Shaping a minibinder against a DUF35 domain protein

A tryptophan on a strand near the target's N-terminus is the landmark of this site. The target is a DUF35 domain-containing protein from unclassified Chloroflexota, possibly one domain of the full protein, and the binder is a 63-residue minibinder. Every structure and outcome here is computed by modelling, not measured.

Target sequence: MGTLHSLEHPVQAGVWHGSIPLEHRYTAGVAGERFLHGLKEGKIYGTRCAHCDYTYVPARMYCERCLAHLGEQAWLEIGLEGELRSFTEVHLDPSGQRLAKPRWVGLVRLGGASGVLMHNLEGVTPENARVGLAVKAVFRPAKERSGSINDIRHFAPA

Starting binder sequence: GERYFAIRIRRSGDRYDVYLAIGDSPAEVERLIDDPSLPAYASAPSLRQAILFALELARELSR

Co-folded model of the target and the binder:
């Protein structure tokens, strides 16, 4: 069946299905320009829904849980430090072509955030890799930033 | 046109491989994800980490 399913270890795994919008933008699309401008300045902002006590990174303009508009007072600077919740080796680019060198990708929970941010890792090795590893965002130099999620070059051990 | 995806996790030895298929129709995606020659998109050291990665990947693809 072509629906999302979760399968139990050891021999089975779930299959998730979905659709991709005509324009493929993987970064803070719902948060809009303000979050991306923060990245250009070397800062990571989020929005907190006071009603649900949930803090979004990337920032969102509406709460996913209660649909409240997250206005000016909801915005806060999250900071650059977090913990690693998952680490994976990615072997293919989005078009399915094999990367010359696998990318390490992490799910990072920043200290002020409720969820995770997916991004590249550097400096994570078999010796230090673990769930809970302290990590910090490393930005591109200011003149190389364009207001995108890639203004964060990667996360690395703190 | 709209694109579609499927994500599948399979155990491979001591690791968990994550497969990603993207196509122009649900039927195409089903063929791709079921093709035994499809290479793994990613590999994780535990099922929990593979599941977390796959869920976040699906979330990113749907944005």
């Amino acid at each position: 069946m072509g629906t999302l399913h979760s399968l139990e270890h050891p021999v089975q795994a779930g299959v998730w299905h979905g659709s991709i919008p005509l324009e493929h933008r993987y970064t803070a699309g719902v948060a809009g320009e303000r979050f991306l401008h923060g990245l250009k300045e070397g800062k990571i902002y989020g929005t907190r829904c006071a009603h649900c006590d949930y803090t979004y990174v990337p920032a969102r303009m509406y709460c996913e849980r209660c649909l409240a508009h997250l206005g000016e007072q909801a915005w806060l600077e999250i900071g650059l430090e977090g913990e690693l919740r998952s680490f994976t080796e990615v072997h293919l680019d989005p078009s399915g072509q094999r990367l010359a060198k696998p990318r390490w990708v992490g799910l990072v929970r920043l200290g002020g955030a409720s969820g995770v941010l997916m991004h590249n890792l550097e400096g994570v090795t078999p010796e230090n890799a673990r769930v809970g590893l302290a990590v910090k965002a490393v930005f591109r130099p200011a003149k190389e930033r364009s207001g995108s999620i890639n203004d964060i070059r990667h996360f690395a051990p703190a | 046109g709209e694109r579609y995806f499927a994500i599948r996790i399979r155990r491979s030895g001591d690791r968990y491989d994550v497969y990603l298929a993207i196509g122009d129709s649900p039927a195409e995606v089903e063929r791709l994800i079921d093709d035994p020659s499809l290479p793994a998109y990613a590999s994780a050291p535990s099922l929990r980490q593979a599941i977390l990665f796959a869920l976040e990947l699906a979330r990113e693809l749907s944005r």

That tryptophan is the target's W16. In the starting model, the binder's first strand pairs with the target strand carrying it, the binder's third strand pairs with target E89 and H91, and its second helix lies against the neighboring sheet. Each step makes two mutations in the binder and is compared with the template, the best design so far.

Step 1. What does E60→V + S62→F do at the end of the second helix?

Result: Predicted affinity is essentially unchanged, and the template stays. Binder E60 only grazes target M118, and valine finds no lasting partner. Phenylalanine at 62, despite its bulk, brushes target S19 and P21 as lightly as serine does. Extra hydrophobicity probably earns little without a surface to bury it against.

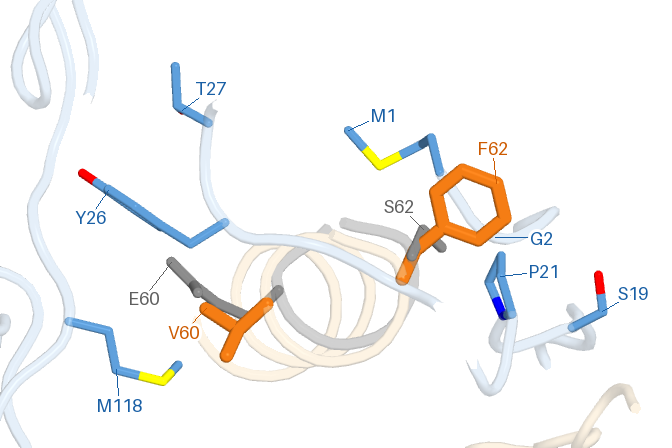
Binder E60→V + S62→F near target S19, P21 and M118, with old side chains gray, new ones orange and target residues blue. Here and below, any dashes link polar atoms that lie close in one sampled model; only those that persist from model to model count as bonds in the text.

Step 2. How does Q49→V + L52→N fare, earlier in that helix?

Result: Predicted affinity falls sharply, and the pair is dropped. Binder Q49 hydrogen-bonds with target S86 and the backbone of F87, and rests against both and V131. Valine is shorter, has no polar tip and keeps only faint contact, while binder P45 also loses target F87. Position 52 is marginal before and after, so the glutamine is the likelier loss.

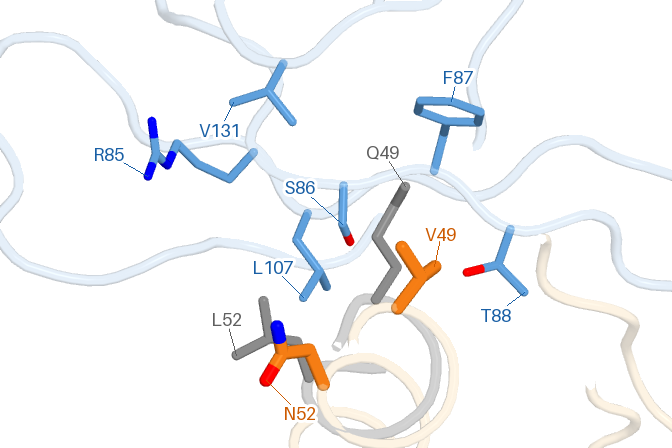
Binder Q49→V + L52→N beside target R85, S86, F87, L107 and V131.

Step 3. What about two aromatics, R8→Y + Q49→W?

Result: The variant scores far below the template and is discarded. In the template, R8 of the binder's first strand lies against target V15. The variant has no reliable placement, so its contacts cannot be read, but an indole ring would plausibly struggle to reproduce the hydrogen bonding of Q49.

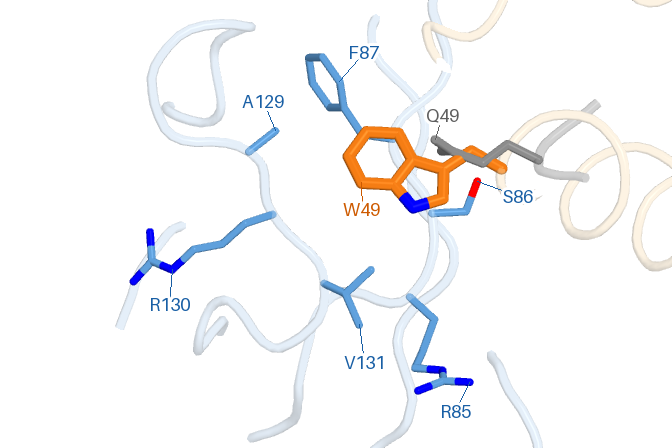
Binder Q49→W with target R85, S86, F87 and V131.

Step 4. And with both aromatics on the first strand, A6→Y + R11→Y?

Result: The design ties with the template in silico and is not adopted. Binder Y6 settles against target H17, which alanine hardly reaches, and Y11 meets target H5, where arginine has no stable partner. Binder S43 gains a hydrogen bond to target H91. However, binder R8 leaves target V15, and binder E30 loses its hydrogen bond to target H17. Gains and losses may cancel.

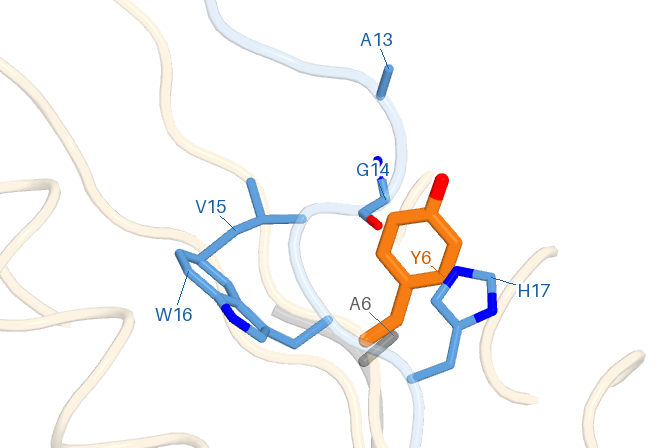
Binder A6→Y alongside target V15, W16 and H17.

Step 5. What follows from I22→F + Q49→E, in the second strand and second helix?

Result: Predicted affinity decreases steeply, so neither mutation is kept. The template's I22 makes a nonpolar contact with target I20, and the model cannot place the variant with confidence. Glutamate has glutamine's shape but carries a charge and cannot donate hydrogen bonds. That difference, the larger ring at 22, or both could be responsible.

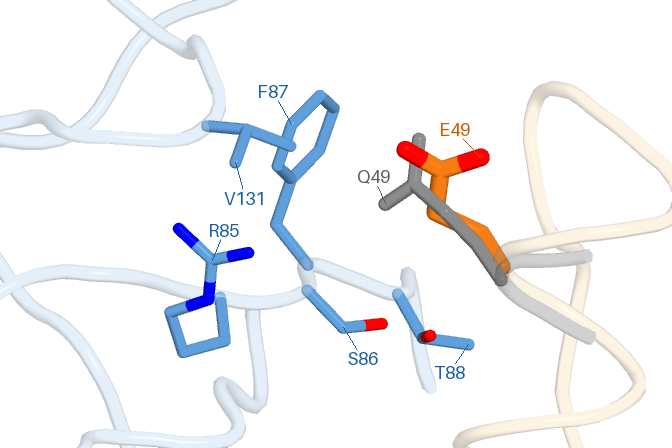
Binder Q49→E near target S86, F87, T88 and V131.

Step 6. How does the model treat F5→E + A44→L, in the first and third strands?

Result: This pair underperforms badly in silico and is set aside. The template's F5 lies along target H17 through I20, with a backbone hydrogen bond to G18, while A44 just skims target F87 and T88. No dependable pose emerges. Glycine leaves room for a flat ring, which a carboxylate would replace poorly, although crowding by leucine may also contribute.

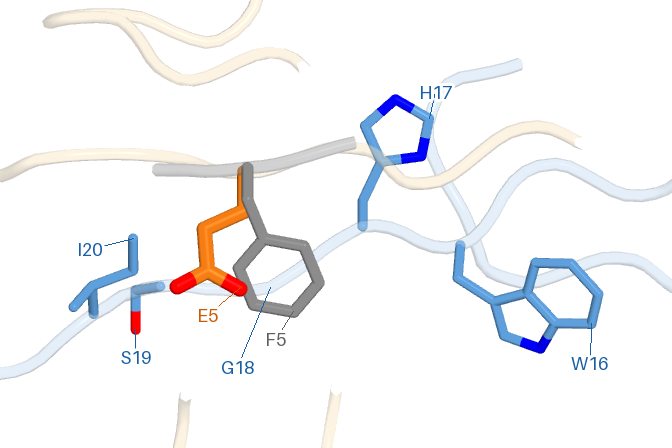
Binder F5→E, with the variant laid onto the earlier design's pose, beside target W16 through I20.

Step 7. What happens with A40→V + E60→Q, in a loop and the second helix?

Result: Predicted affinity rises, and this design becomes the template. Binder position 40 remains at the fringe of target H91 and L92, and position 60 at the fringe of target M118, so the contacts do not explain the gain. Valine favors extended backbone and might steady the start of the third strand, while glutamine removes a charge. Neither can be credited alone.

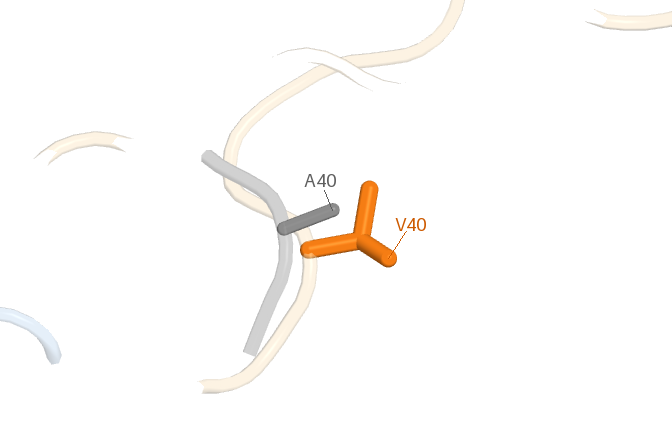
Binder A40→V, with no target residue near enough to be drawn.

Step 8. Where does L47→Q + E56→R take the second helix?

Result: It scores well below the new template, a large drop, and is rejected. Binder L47 leans on target P10, and glutamine gives up that nonpolar contact. Binder E56 fits against target L107, V116 and M118, whereas the longer, oppositely charged arginine loses V116. The salt bridge from binder R59 to target E64 also disappears. Any of these losses could matter.

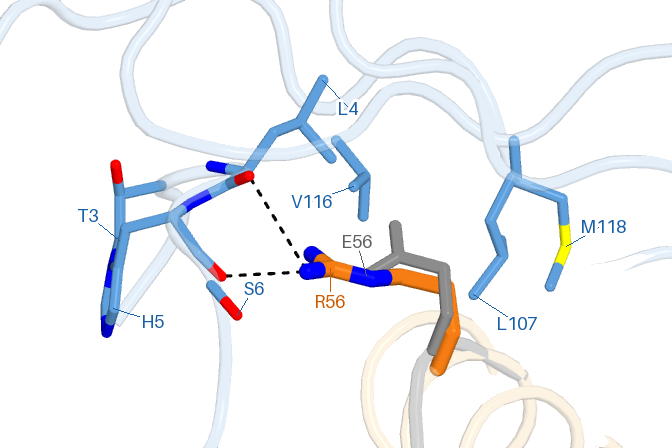
Binder E56→R with target L107, V116 and M118.

Step 9. What is the effect of R3→F + I22→D, on the first two strands?

Result: Predicted affinity decreases, and the template stands. At binder position 3, phenylalanine preserves arginine's backbone hydrogen bond and packing with target I20. Aspartate at 22 abandons that same target residue, and binder F5 and E30 lose packing against target S19 and H17, respectively. A short, charged side chain is probably a poor neighbor for isoleucine.

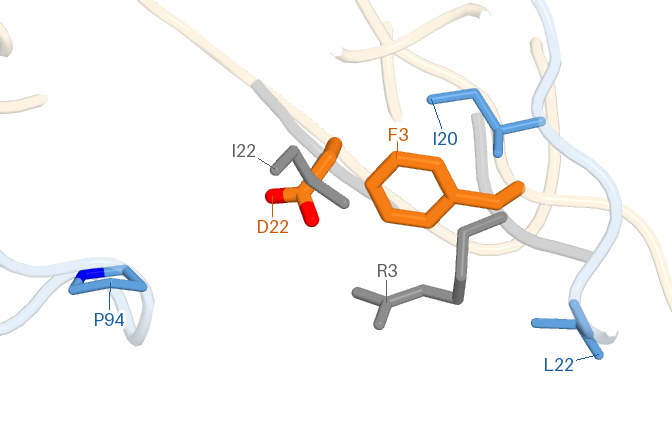
Binder R3→F + I22→D near target I20, L22 and P94.

Step 10. What comes of A42→R + Q49→N, in the third strand and second helix?

Result: The pair scores far below the template and goes no further. Binder A42 normally sits against target V90, and the variant's position on the target is uncertain. Arginine may be too large for alanine's place, and asparagine, though it retains an amide, may be too short to reach target S86 and F87.

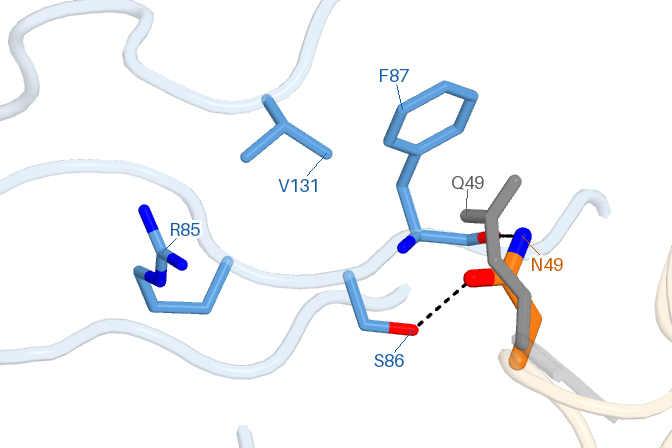
Binder Q49→N beside target R85, S86, F87 and V131.

Step 11. How about the chemically conservative V40→L + E56→D?

Result: Predicted affinity falls a long way, and both mutations are left behind. There is no trustworthy pose to inspect. The template's V40 is peripheral, whereas E56 reaches target L107, V116 and M118. Aspartate keeps the charge but shortens the chain. With step 8, this suggests that glutamate's particular fit matters, though leucine's share is unknown.

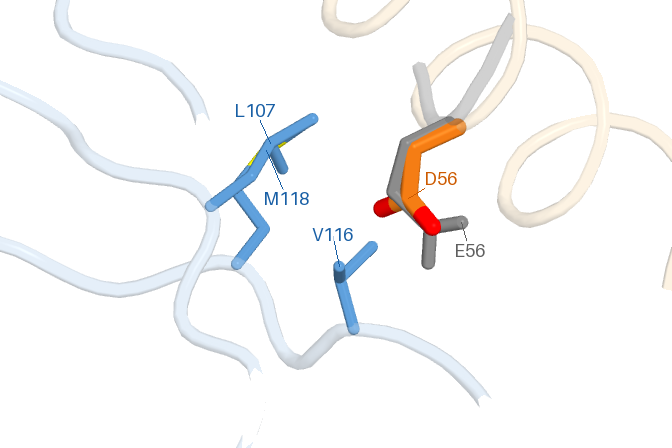
Binder E56→D facing target L107, V116 and M118.

Step 12. What does S43→T + L55→R bring to the third strand and second helix?

Result: The variant outperforms the template in silico and replaces it, with V40 and Q60 carried along. Binder T43 keeps the backbone hydrogen bond to target E89 and adds a hydrogen bond to target H91, and its branched side chain suits a strand. Binder R55 has much less contact with target W16 than leucine does, but binder A58 now meets that ring, and binder V40 closes on target H91. Binder E30 loses some packing with target H17. Firmer pairing along the third strand is a plausible explanation, though the mutations are not separated.

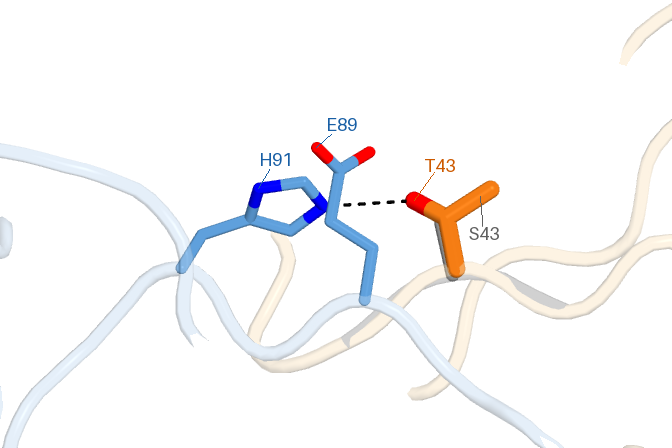
Binder S43→T next to target E89 and H91.

Step 13. What if two acids enter this template, A44→D + Q49→E?

Result: Predicted affinity decreases, so the template is retained. Binder D44 gains packing and a hydrogen bond with target T88. Binder E49 still rests against target S86, F87 and V131, but glutamine's hydrogen bonds are gone. Shape alone appears insufficient at 49, and two nearby negative charges may add a cost.

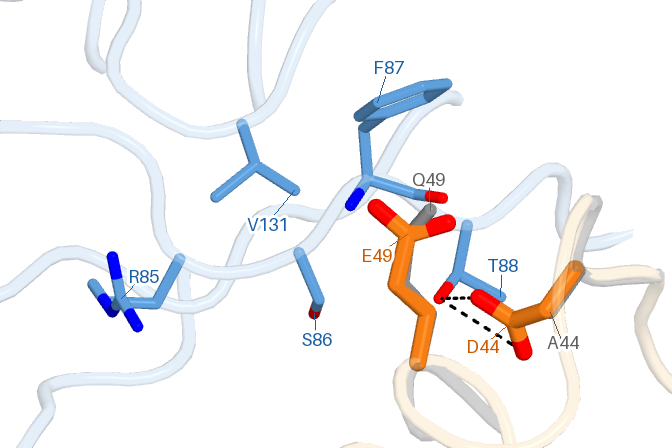
Binder A44→D + Q49→E with target S86, F87, T88 and V131.

Step 14. How do the nonpolar swaps I51→V + F53→M play out in the second helix?

Result: The design scores below the template and is not kept. Binder V51 touches target W16, just as isoleucine does. Binder F53 spans target T88, V90, V105 and M118, while methionine holds T88 and M118 but misses the valines. Binder L52 picks up target S86, and binder V40 slips off target H91. A broad ring seems to fill this patch better than a flexible chain.

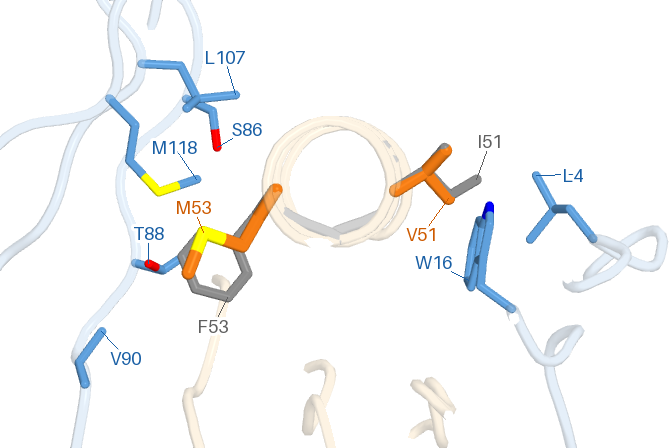
Binder I51→V + F53→M among target W16, T88, V90 and M118.

Step 15. What do E2→M + L57→K do, near the N-terminus and in the second helix?

Result: Predicted affinity falls heavily, and the pair is abandoned. The binder shifts on the target. Its M2 loses glutamate's slight contact with target S19, I20 and L22, while its K57 presses closer to target M118 than leucine does. Binder V40 and A58 leave target H91 and W16, respectively. A charge beside nonpolar methionine could drive the shift, but the contacts do not settle the cause.

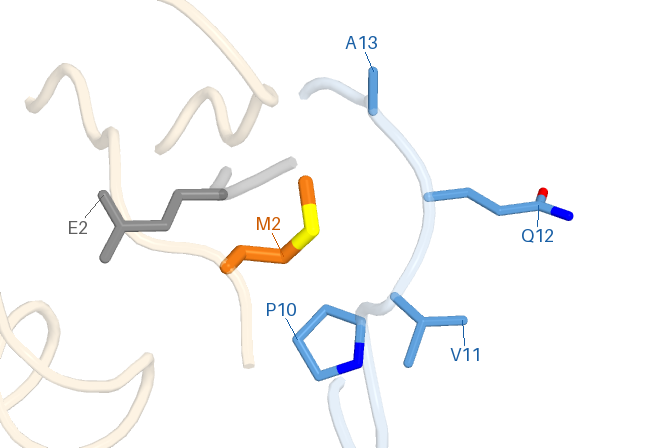
Binder E2→M, with the old binder laid onto the new pose, near target P10, V11, Q12 and A13.

Step 16. What happens when the first and third strands take R3→Y + Y41→K?

Result: The variant underperforms in silico, leaving the template in place. Binder Y3 keeps arginine's contacts with target I20. Binder Y41 covers target V90 and L92, and lysine retains L92 and the backbone bond to H91 but loses V90. It adds hydrogen bonds to the target backbone at L92 and D93, yet the pose moves and binder A58 parts from target W16. The new polar bonds apparently fail to compensate.

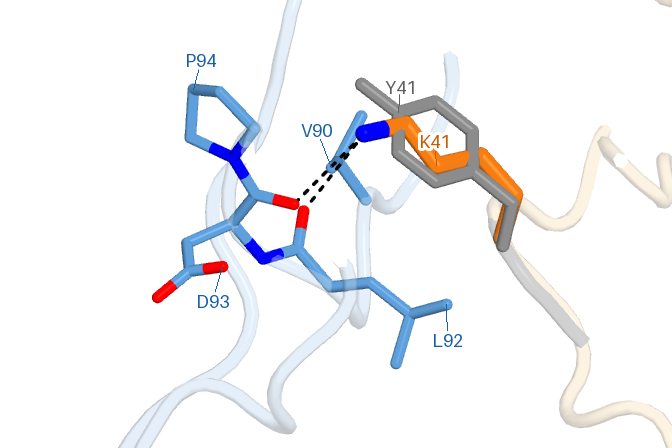
Binder Y41→K beside target V90, L92, D93 and P94.

Step 17. And how does R3→W + Y41→K compare?

Result: It too scores below the template and is not taken up. Binder W3 maintains the contacts with target I20. Binder K41 bonds to the target backbone at H91 and L92, and again lacks V90. Since this loss recurs with a different ring at position 3, removing Y41 is the likelier cause, although every aromatic tried at 3 also belongs to a lower-scoring design.

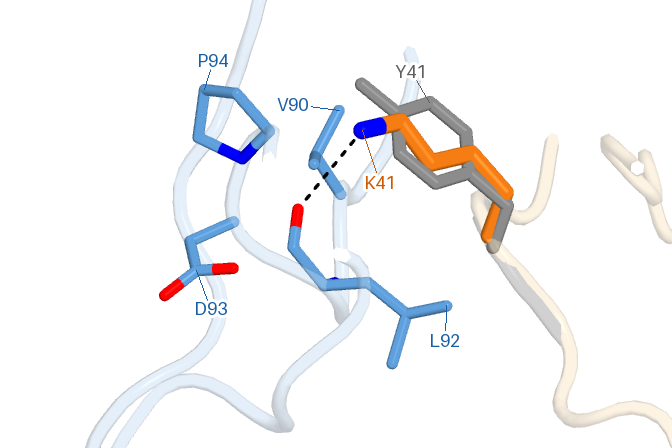
Binder Y41→K with target V90, L92, D93 and P94.

The best design overall is the template from step 12, carrying A40→V + S43→T + L55→R + E60→Q. Its predicted affinity is far above that of the start, and its interface is modelled with confidence.

Final binder sequence: GERYFAIRIRRSGDRYDVYLAIGDSPAEVERLIDDPSLPVYATAPSLRQAILFARELARQLSR

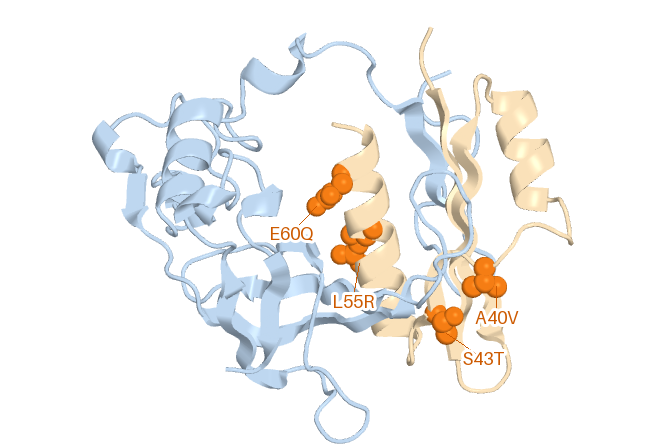
The whole final complex, with the target pale blue, the binder pale orange and side chains that differ from the start as orange spheres.

So what does this target want? Since mutations come in pairs, preferences at single positions are inferences. The predictions favor backbone pairing along two target strands, W16 to I20 and E89 to H91. On the first, they favor a flat aromatic at binder position 5, isoleucine at 22 against target I20, and nonpolar side chains at 7, 9, 51, 54 and 58 around target W16. On the second, they favor valine at binder 40, tyrosine at 41 over target V90 and L92, a small residue at 42 and threonine at 43 bonding to target H91.

In the binder's second helix, the predictions favor glutamine at 49 for target S86 and F87, phenylalanine at 53 for the patch around target V90 and V105, and glutamate at 56 against target L107, V116 and M118. The best design also has arginine at 55, neutral glutamine at 60 and a salt bridge from R59 to target E64. The predictions argue against replacing binder Q49 or E56, even with close relatives, and against putting charges at binder 5, 22, 41, 42 or 57. Added aromatics at 6, 11 and 62 bring no predicted gain.